# Tuning an antibody against MerP

The surface of MerP covered by this antibody was made of a helix, a neighbouring strand and several loops. It was rich in lysine, with acidic side chains and an exposed phenylalanine among the positive charges. The target came from Bacteroidota, and the binder was an Fv, a pair of heavy-chain and light-chain variable domains.

Target sequence: MVFICTALFFLPANVYGQKKKNEDTIKIKTSAICGMCKTRIEKAMAFEKGVKDVSLDDKTKVLTLVYKPSKTNPETLRNAVTKIGYDADDKPADPVAYDKLPPCCKKGNEAH

Starting antibody: VH: EVQLVESGGGLIQPGGSLRLSCVVSGFTVDNHFMSWIRQAPGKGLEWVSVIFLSGTIYYADSVKGRFTISRDSSQNTLYLQMNSLRAEDTAVYYCARGLAELDAWGQGTLVTVSS VL: DIQMTQSPSPLSASVGDRVTITCQASQDIDDRLNWYQQKPGKAPKLLIHDADYLQAGVPSRFSGSGSGTDFTFTISSLQPEDIATYYCQQVGTEQQTFGGGTKVEIK

Structure prediction before any mutation:
């Protein structure tokens, strides 16, 4: 006789959703292919409005941003990545910015 | 509790070298941006250098080529190697956590460059 | 580099006065501006980030406003413990820069 005990043990969703501070985190899959791409993306995004922390994983090419939701939002951040010439999740790179990338940073070239 | 403790300051002649250390506790040195800020006696604050979580580094133009920021995660310590020191480098040197917000600071260590 | 012009410097006021300090950037920095308090012999303390966000634990008599190039820091009612030098800092560019500081003294 303990079906209620199992249901009562269900953790409320609000226990996992900590009180939202002025920070949030987003992960953006990028089209980065080399170490030069990492440096370019991290440099550009570190000074983007609302961004607090930046890290691009060399292996997965996933960009992690800690940002302030009152100052920016995920779509603006994805757009910023595309404006420096890289795909951001499903959003393709800006073609003009992509054309300005070094050859080693363009799709179809091997990382150097 | 977050703490940052600088050491390694002292009196040095122009052209000399010093290595500053900043031992941190309450957080891991390679999980945050880490910065060096300096303040000449009786003067204002000047940014010196920052190291990113990823290891990307920037320097103030006034110290490029002479100063090197680094860290050792096993000792939870930030470093500033200062070479070719000049009288203008005389300052209290602070380590601080952050880039966009310097939200924790050490008490500073004094570097005096004088003949 | 972006120059940060801070005024007045110095500033004398009485306990209970409203104190206003301004900071002007030579270029548009949006709201990427911080305010710090530094008491004699101590490290700076972050009070306000992103122009108007009060750091946790900072008394509500402190406030900030502005965007673009013109920024204001206000102490609504000056207390004896607020005697310090106040600095603005722009963090919108790689070469981060501080204002020259405003020393606040009691008359």
């Amino acid at each position: 006789m303990v079906f209620i005990c199992t249901a009562l043990f269900f953790l409320p969703a609000n226990v996992y959703g900590q009180k939202k501070k002025n920070e949030d985190t987003i992960k953006i899959k990028t089209s980065a292919i080399c170490g030069m791409c990492k440096t370019r993306i991290e440099k550009a995004m570190a000074f983007e409005k609302g961004v607090k922390d930046v890290s691009l994983d060399d292996k997965t090419k996933v960009l992690t941003l800690v940002y302030k939701p009152s100052k920016t939002n995920p779509e603006t951040l994805r757009n910023a990545v595309t404006k420096i010439g890289y795909d951001a999740d499903d959003k393709p790179a800006d073609p003009v910015a992509y054309d300005k990338l070094p050859p080693c940073c363009k799709k179809g070239n091997e990382a150097h | 509790e977050v703490q940052l403790v600088e050491s390694g300051g002292g009196l040095i002649q122009p052209g000399g070298s010093l290595r500053l250390s900043c031992v941190v506790s309450g957080f891991t040195v390679d999980n945050h941006f880490m910065s060096w800020i300096r303040q000449a006696p009786g003067k204002g604050l000047e940014w010196v250098s920052v190291i990113f979580l990823s290891g990307t580094i920037y320097y103030a133009d006034s110290v490029k080529g002479r100063f090197t920021i680094s860290r050792d995660s096993s000792q939870n310590t930030l470093y500033l190697q200062m070479n070719s020191l000049r009288a203008e480098d005389t300052a209290v040197y602070y380590c601080a956590r952050g880039l966009a917000e310097l939200d924790a600071w050490g008490q500073g260590t004094l570097v005096t460059v004088s003949s | 580099d972006i120059q940060m012009t801070q005024s007045p410097s110095p500033l004398s006021a009485s306990v209970g006065d409203r104190v206003t300090i301004t900071c002007q950037a030579s270029q548009d920095i949006d709201d990427r501006l911080n305010w710090y308090q530094q008491k004699p012999g101590k490290a700076p303390k972050l009070l306000i980030h992103d122009a108007d966000y009060l750091q946790a634990g900072v008394p509500s008599r402190f406030s900030g406003s502005g965007s673009g190039t013109d920024f204001t820091f206000t102490i609504s009612s000056l207390q004896p413990e607020d005697i310090a030098t106040y600095y603005c800092q722009q963090v919108g560019t790689e070469q981060q820069t501080f204002g020259g500081g405003t020393k606040v003294e009691i008359k």

Every structure and binding outcome here was computed, and none was measured in the lab. Each candidate was compared with the parent sequence, meaning the best design up to that point. Numbering runs sequentially along each chain rather than following an antibody scheme, and residues without a chain label belong to the target.

## 1. Light-chain Glu94 to Tyr

Predicted binding dropped when light-chain Glu94, in CDR-L3, became Tyr. The glutamate had formed a salt bridge with the target's Lys43 and rested against Phe47. Tyrosine touched both but could not pair charges, which probably cost more than its ring returned. Hydrogen bonds from light-chain Arg32 and His49 also disappeared.

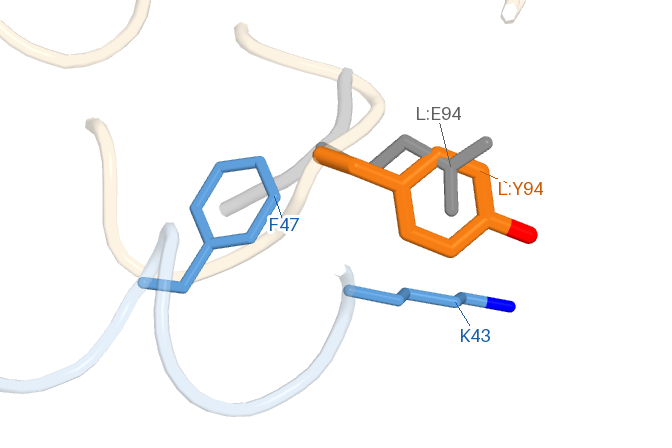
Light-chain Glu94 to Tyr beside Lys43 and Phe47, with the old side chain gray, the new one orange and target residues blue. Only one of the repeated predictions is pictured each time, with dashes for its possible hydrogen bonds; the text follows the consensus of the predictions, so the two can differ.

## 2. Heavy-chain Phe33 to Lys and Phe52 to Tyr

The pairing of heavy-chain Phe33 to Lys (CDR-H1) and Phe52 to Tyr (CDR-H2) was predicted to lower affinity. Lysine added a salt bridge to Asp53, which the old ring had only leaned on. However, the pose shifted, the ring at heavy-chain 52 left Glu42 and Ala46 for Val54, and Lys68 changed partners. The new charge pair apparently did not repay the rearrangement, though neither substitution could be blamed individually.

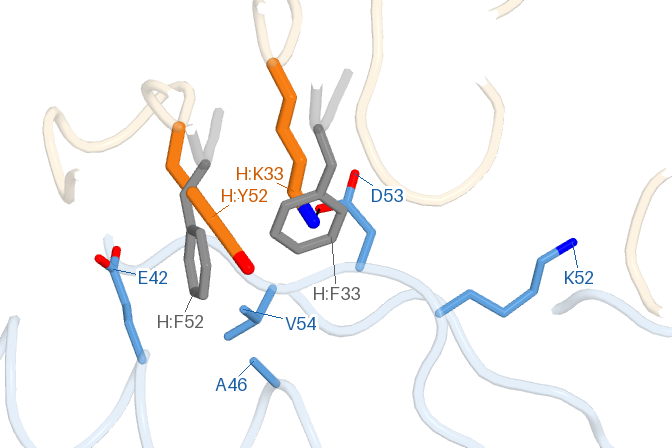
Heavy-chain Phe33 to Lys and Phe52 to Tyr, with target Glu42, Ala46, Asp53 and Val54.

## 3. Heavy-chain Ser54 to Asn

The computed verdict on heavy-chain Ser54 to Asn, in CDR-H2, was a loss. Serine had hydrogen-bonded to Glu42 on the helix, whereas asparagine bonded to Asp53 and the Val54 backbone on the strand. Heavy-chain Thr56 let go of Glu42 too, so the new bonds may have come at the expense of the loop's hold on the helix.

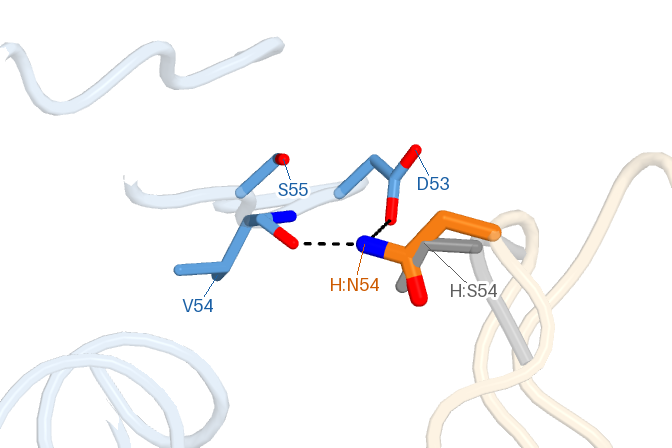
Heavy-chain Ser54 to Asn near target Asp53, Val54 and Ser55, with the old binder laid onto the new pose.

## 4. Light-chain Val91 to Lys

Light-chain Val91 to Lys, in CDR-L3, was a predicted loss for binding. Both side chains only grazed Phe47, so direct contacts explained little. Light-chain Arg32 lost its bond to the Val51 backbone, and extra positive charge may have been unwelcome near so many lysines.

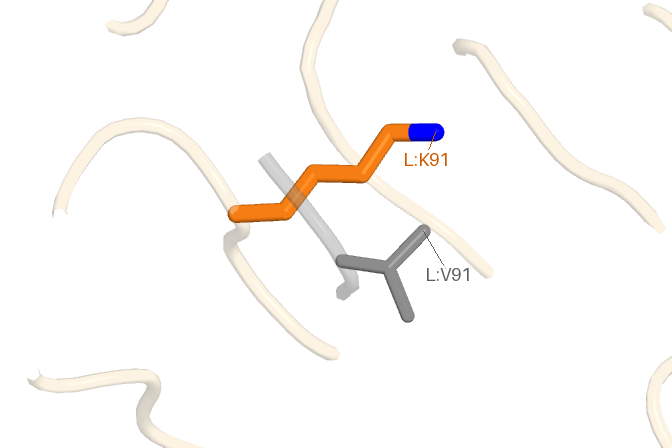
Light-chain Val91 to Lys, with no target residue close enough to be drawn.

## 5. Heavy-chain Glu101 to Trp and light-chain Thr93 to Met

Swapped into the parent sequence, heavy-chain Glu101 to Trp and light-chain Thr93 to Met impaired modelled binding. The CDR-H3 glutamate had sat close to the like-charged Glu23, but it had also formed salt bridges with Lys52 and Lys68. Tryptophan merely lay against those lysines and Gly50. Light-chain 93 hardly reached Phe47 in either form, making the lost bridges the likelier, though untested, cause.

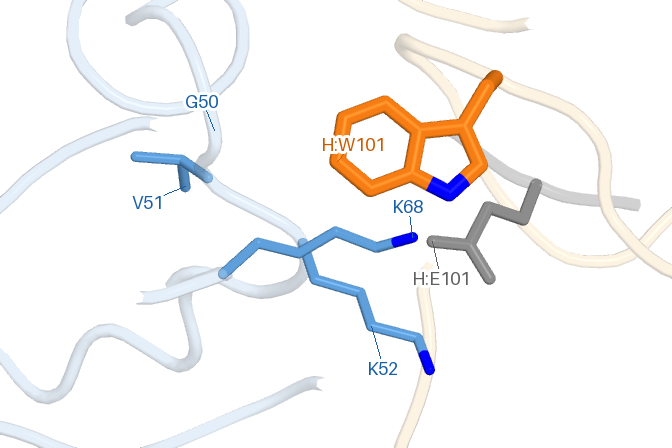
Heavy-chain Glu101 to Trp among target Gly50, Val51, Lys52 and Lys68.

## 6. Heavy-chain Tyr58 to Phe and light-chain Asp31 to Ser

With heavy-chain Tyr58 to Phe and light-chain Asp31 to Ser, predicted binding stayed about level. Phenylalanine kept the CDR-H2 contact with Lys43. In CDR-L1, serine gave up the aspartate's salt bridge to Lys71 and drew back from Lys49, while light-chain Arg32 gained a bond to the Glu48 backbone. The changes may have been minor or may have cancelled out. The parent sequence was kept.

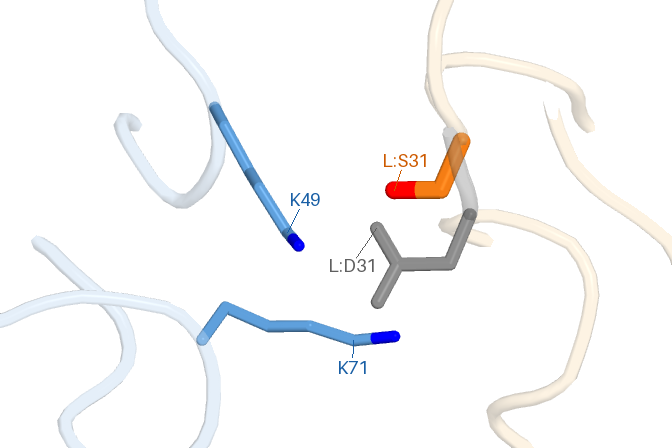
Light-chain Asp31 to Ser beside target Lys49 and Lys71.

## 7. Heavy-chain Tyr58 to Lys and light-chain Asp31 to Glu

Heavy-chain Tyr58 to Lys with light-chain Asp31 to Glu was predicted to lower affinity sharply. No reliable pose emerged, so there were no new contacts to read. A lysine replacing the ring against Lys43 could have been repelled, but the longer acid near Lys49 and Lys71 might also have fitted poorly.

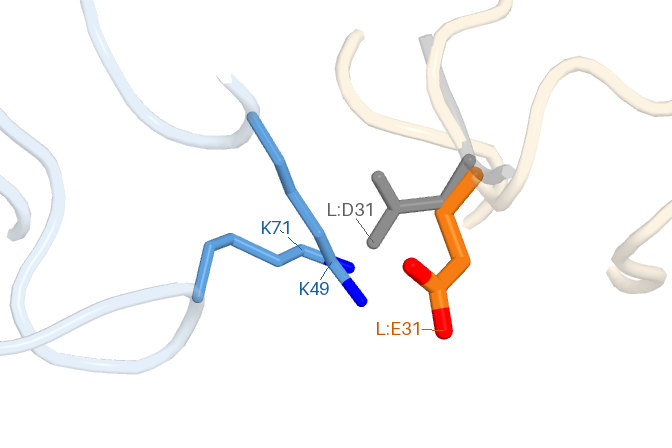
Light-chain Asp31 to Glu near target Lys49 and Lys71, with the variant laid onto the earlier pose.

## 8. Light-chain Tyr53 to Arg

For light-chain Tyr53 to Arg, in CDR-L2, the prediction was a loss. Tyrosine had lain against Asn22 and Lys71 and hydrogen-bonded to Ser70. Arginine instead brought positive charge close to Lys71, which lost its bonds to light-chain Asp50 and Asp52. Repulsion was a plausible cause.

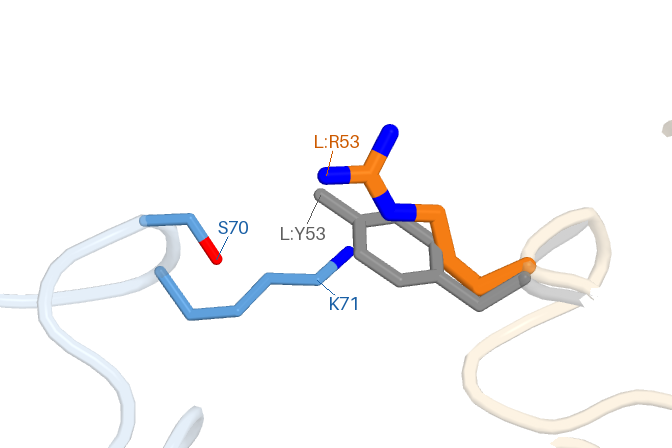
Light-chain Tyr53 to Arg near target Ser70 and Lys71, with the old binder laid onto the new pose.

## 9. Light-chain Asp30 to Glu

Light-chain Asp30 to Glu, in CDR-L1, set predicted binding back. Aspartate had nestled against Lys49, while glutamate found no lasting partner. The salt bridge from light-chain Glu94 to Lys43 and the bond from light-chain Arg32 to Val51 also went. Side-chain length seemed to matter even with the charge unchanged.

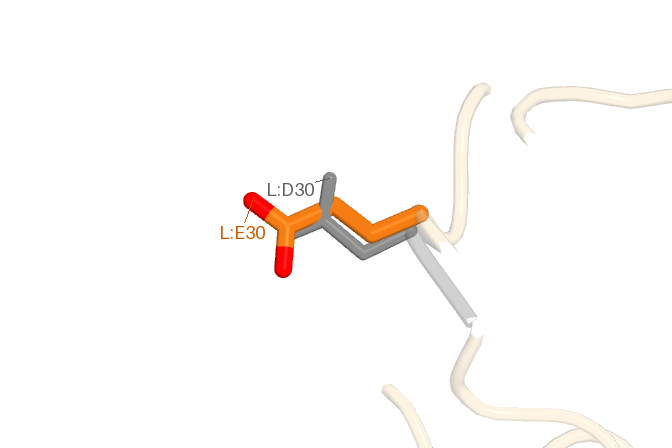
Light-chain Asp30 to Glu, with the old binder laid onto the new pose and no target residue close enough to be drawn.

## 10. Light-chain Arg32 to Pro

Putting Pro in place of light-chain Arg32 severely impaired modelled binding. This CDR-L1 arginine had hydrogen-bonded to the backbone of Val51. Proline cannot donate such a bond and restricts the shape of its own loop, either of which might explain why the complex could not be placed with confidence.

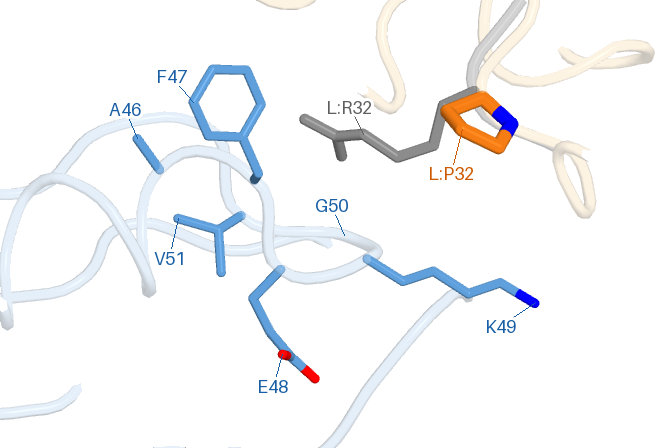
Light-chain Arg32 to Pro beside the target stretch from Ala46 to Val51.

## 11. Heavy-chain Leu99 to Ser

Predicted binding fell steeply with heavy-chain Leu99 to Ser, in CDR-H3. Leucine had pressed against Phe47, a natural hydrophobic match. Small, polar serine offers little to an aromatic ring, and the absence of a dependable pose suggested that this contact helped anchor the antibody.

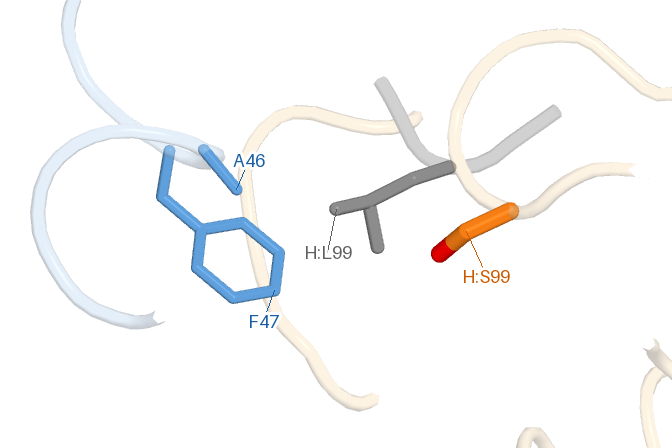
Heavy-chain Leu99 to Ser beside target Ala46 and Phe47.

## 12. Heavy-chain Ser54 to Asp

Heavy-chain Ser54 to Asp was predicted to enhance affinity, and this candidate became the parent sequence. Aspartate traded the bond to Glu42 for one to Ser55, despite sitting near Glu42's negative charge. Heavy-chain Ala100 now met Phe47 and heavy-chain Glu101 paired with Lys71, while light-chain Asp31, Arg32 and His49 lost bonds. The contacts did not clearly explain the gain, but the serine's bond was evidently dispensable.

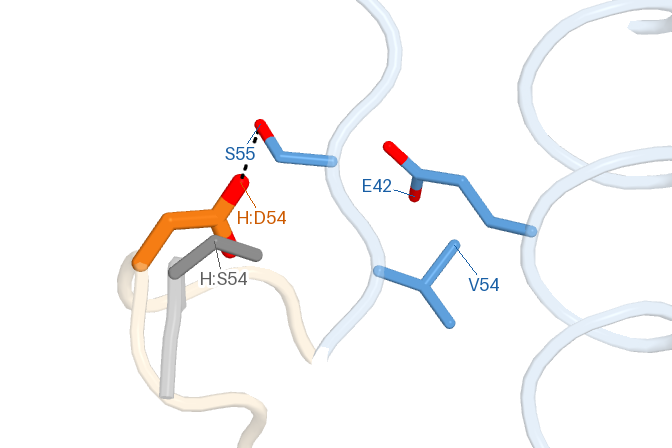
Heavy-chain Ser54 to Asp near target Glu42, Val54 and Ser55, with the old binder laid onto the new pose.

## 13. Heavy-chain Ala100 to Trp

The computed verdict on heavy-chain Ala100 to Trp, in CDR-H3, was a large loss. Alanine had fitted against Phe47, and with tryptophan no trustworthy pose was found. With the surrounding residues as they stood, the bulky indole may have had nowhere to settle.

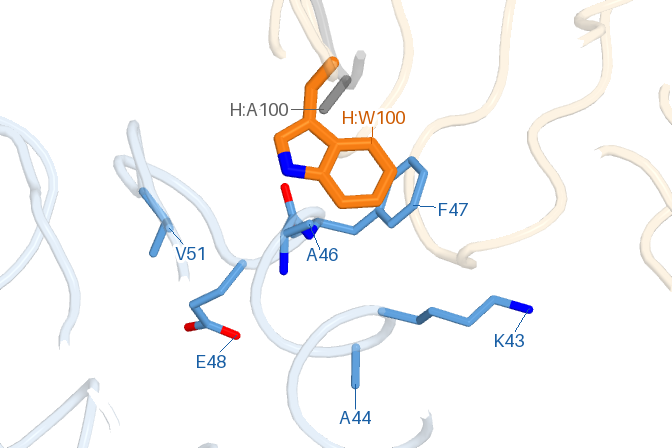
Heavy-chain Ala100 to Trp near target Lys43, Ala46, Phe47 and Val51, with the variant laid onto the earlier pose.

## 14. Heavy-chain Tyr58 to Leu and Ala100 to Trp

Heavy-chain Tyr58 to Leu together with Ala100 to Trp was a predicted gain for binding, and both were carried forward. Tyrosine had touched Thr39 and Lys43 and bonded to Glu42. In a shifted pose, leucine lay against Lys43 and Phe47, while tryptophan spread over Ala46, Lys52 and Asp53 and hydrogen-bonded to the Ala46 backbone.

Only the leucine separated this candidate from the previous one. The smaller side chain plausibly permitted a pose with room for the indole, although leucine was never tried without it.

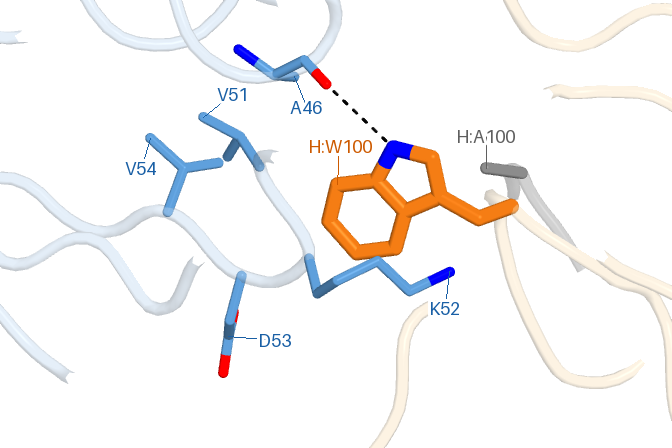
Heavy-chain Ala100 to Trp near target Ala46, Lys52 and Asp53, with the old binder laid onto the new pose.

## 15. Heavy-chain Leu58 to Tyr and Trp100 to Tyr

Introduced together, heavy-chain Leu58 to Tyr and Trp100 to Tyr badly impaired modelled binding. Much looked similar: heavy-chain 58 still touched Lys43 and Phe47, and heavy-chain 100 kept the Ala46 backbone bond while exchanging Asp53 for Val51. However, heavy-chain Phe52 and Thr56 no longer rested on Glu42, and heavy-chain Asp54 released Ser55. As in candidate 13, tyrosine at heavy-chain 58 may have sat poorly with a large ring at 100, though the two substitutions were not separated.

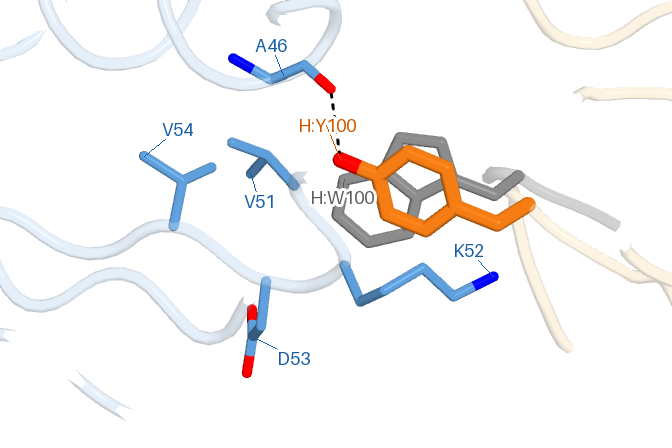
Heavy-chain Trp100 to Tyr among target Ala46, Val51, Lys52 and Asp53.

## 16. Heavy-chain Asp54 to Gly

Predicted binding rose with heavy-chain Asp54 to Gly, giving a new parent sequence. By now the aspartate had a salt bridge to Lys38 as well as its bond to Ser55, but it remained close to Glu42. Glycine removed that repulsion and bonded to Lys38 through its backbone. Heavy-chain Phe52 and Thr56 gained contact with Lys43, suggesting a closer fit to the helix that outweighed the salt bridges lost here and at light-chain Asp30 and Glu94.

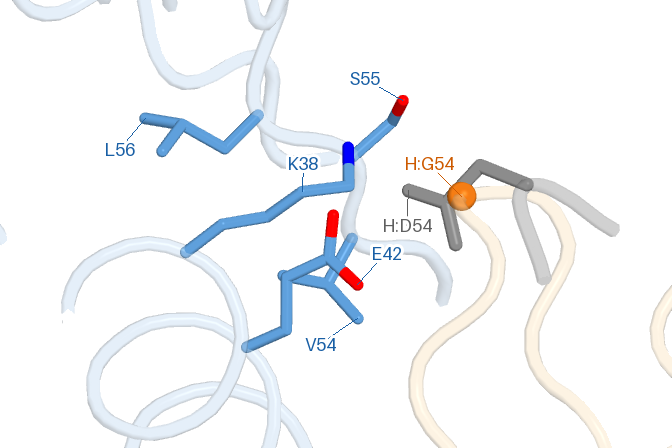
Heavy-chain Asp54 to Gly near target Lys38, Glu42 and Ser55.

## 17. Light-chain Tyr53 to Thr

Light-chain Tyr53 to Thr was predicted to roughly preserve affinity. In this pose tyrosine leaned only on Lys19, and threonine made no persistent contact. The ring apparently contributed little here, consistent with arginine's earlier cost coming from its charge. The parent sequence was kept.

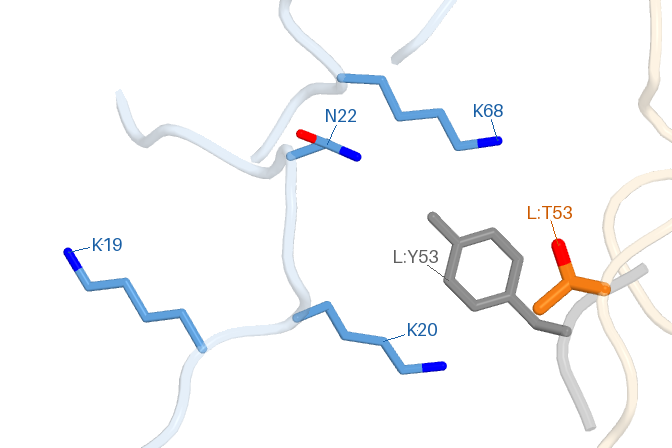
Light-chain Tyr53 to Thr near target Lys19, Lys20, Asn22 and Lys68.

## What MerP asks of a binder

Candidate 16 was the best design, with a confidently modelled interface and far better predicted binding than the start. It carried heavy-chain Ser54 to Gly, Tyr58 to Leu and Ala100 to Trp, with the light chain unchanged.

Final antibody: VH: EVQLVESGGGLIQPGGSLRLSCVVSGFTVDNHFMSWIRQAPGKGLEWVSVIFLGGTILYADSVKGRFTISRDSSQNTLYLQMNSLRAEDTAVYYCARGLWELDAWGQGTLVTVSS VL: DIQMTQSPSPLSASVGDRVTITCQASQDIDDRLNWYQQKPGKAPKLLIHDADYLQAGVPSRFSGSGSGTDFTFTISSLQPEDIATYYCQQVGTEQQTFGGGTKVEIK

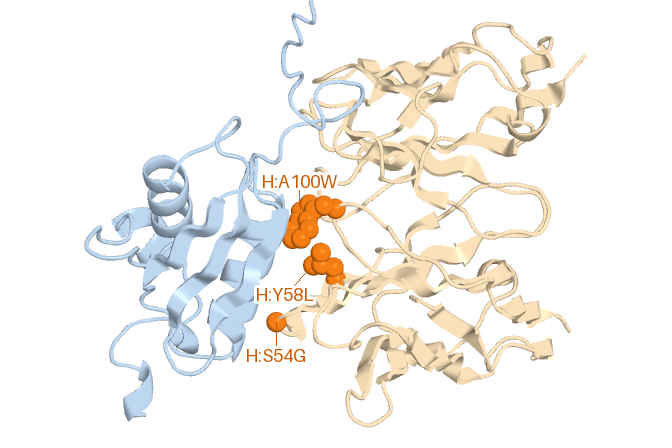
The final complex, with the target pale blue, the binder pale orange and side chains that differ from the start as orange spheres.

The predictions favored hydrophobic cover across the helix and strand: heavy-chain Leu99 and Leu58 on Phe47, heavy-chain Phe33 and Phe52 on Val54, and heavy-chain Trp100 spanning Ala46 to the strand. That tryptophan helped only when accompanied by leucine at heavy-chain 58. Near Lys38 and Glu42, glycine did best at heavy-chain 54, with heavy-chain Thr56 bonding to Glu42.

Around this core, the favored design met lysines with acids. Heavy-chain Glu101 paired with Lys52, and light-chain Asp30, Asp31, Asp50 and Asp52 shared Lys19, Lys52, Lys68 and Lys71. Light-chain Arg32 held the backbone of Glu48 and Val51.

The predictions argued against adding positive charge, since every candidate with a new lysine or arginine fared worse. They also disfavored trading lysine-facing glutamates for aromatic rings, lengthening light-chain Asp30, putting proline at light-chain 32 and replacing heavy-chain Leu99 with a small polar residue.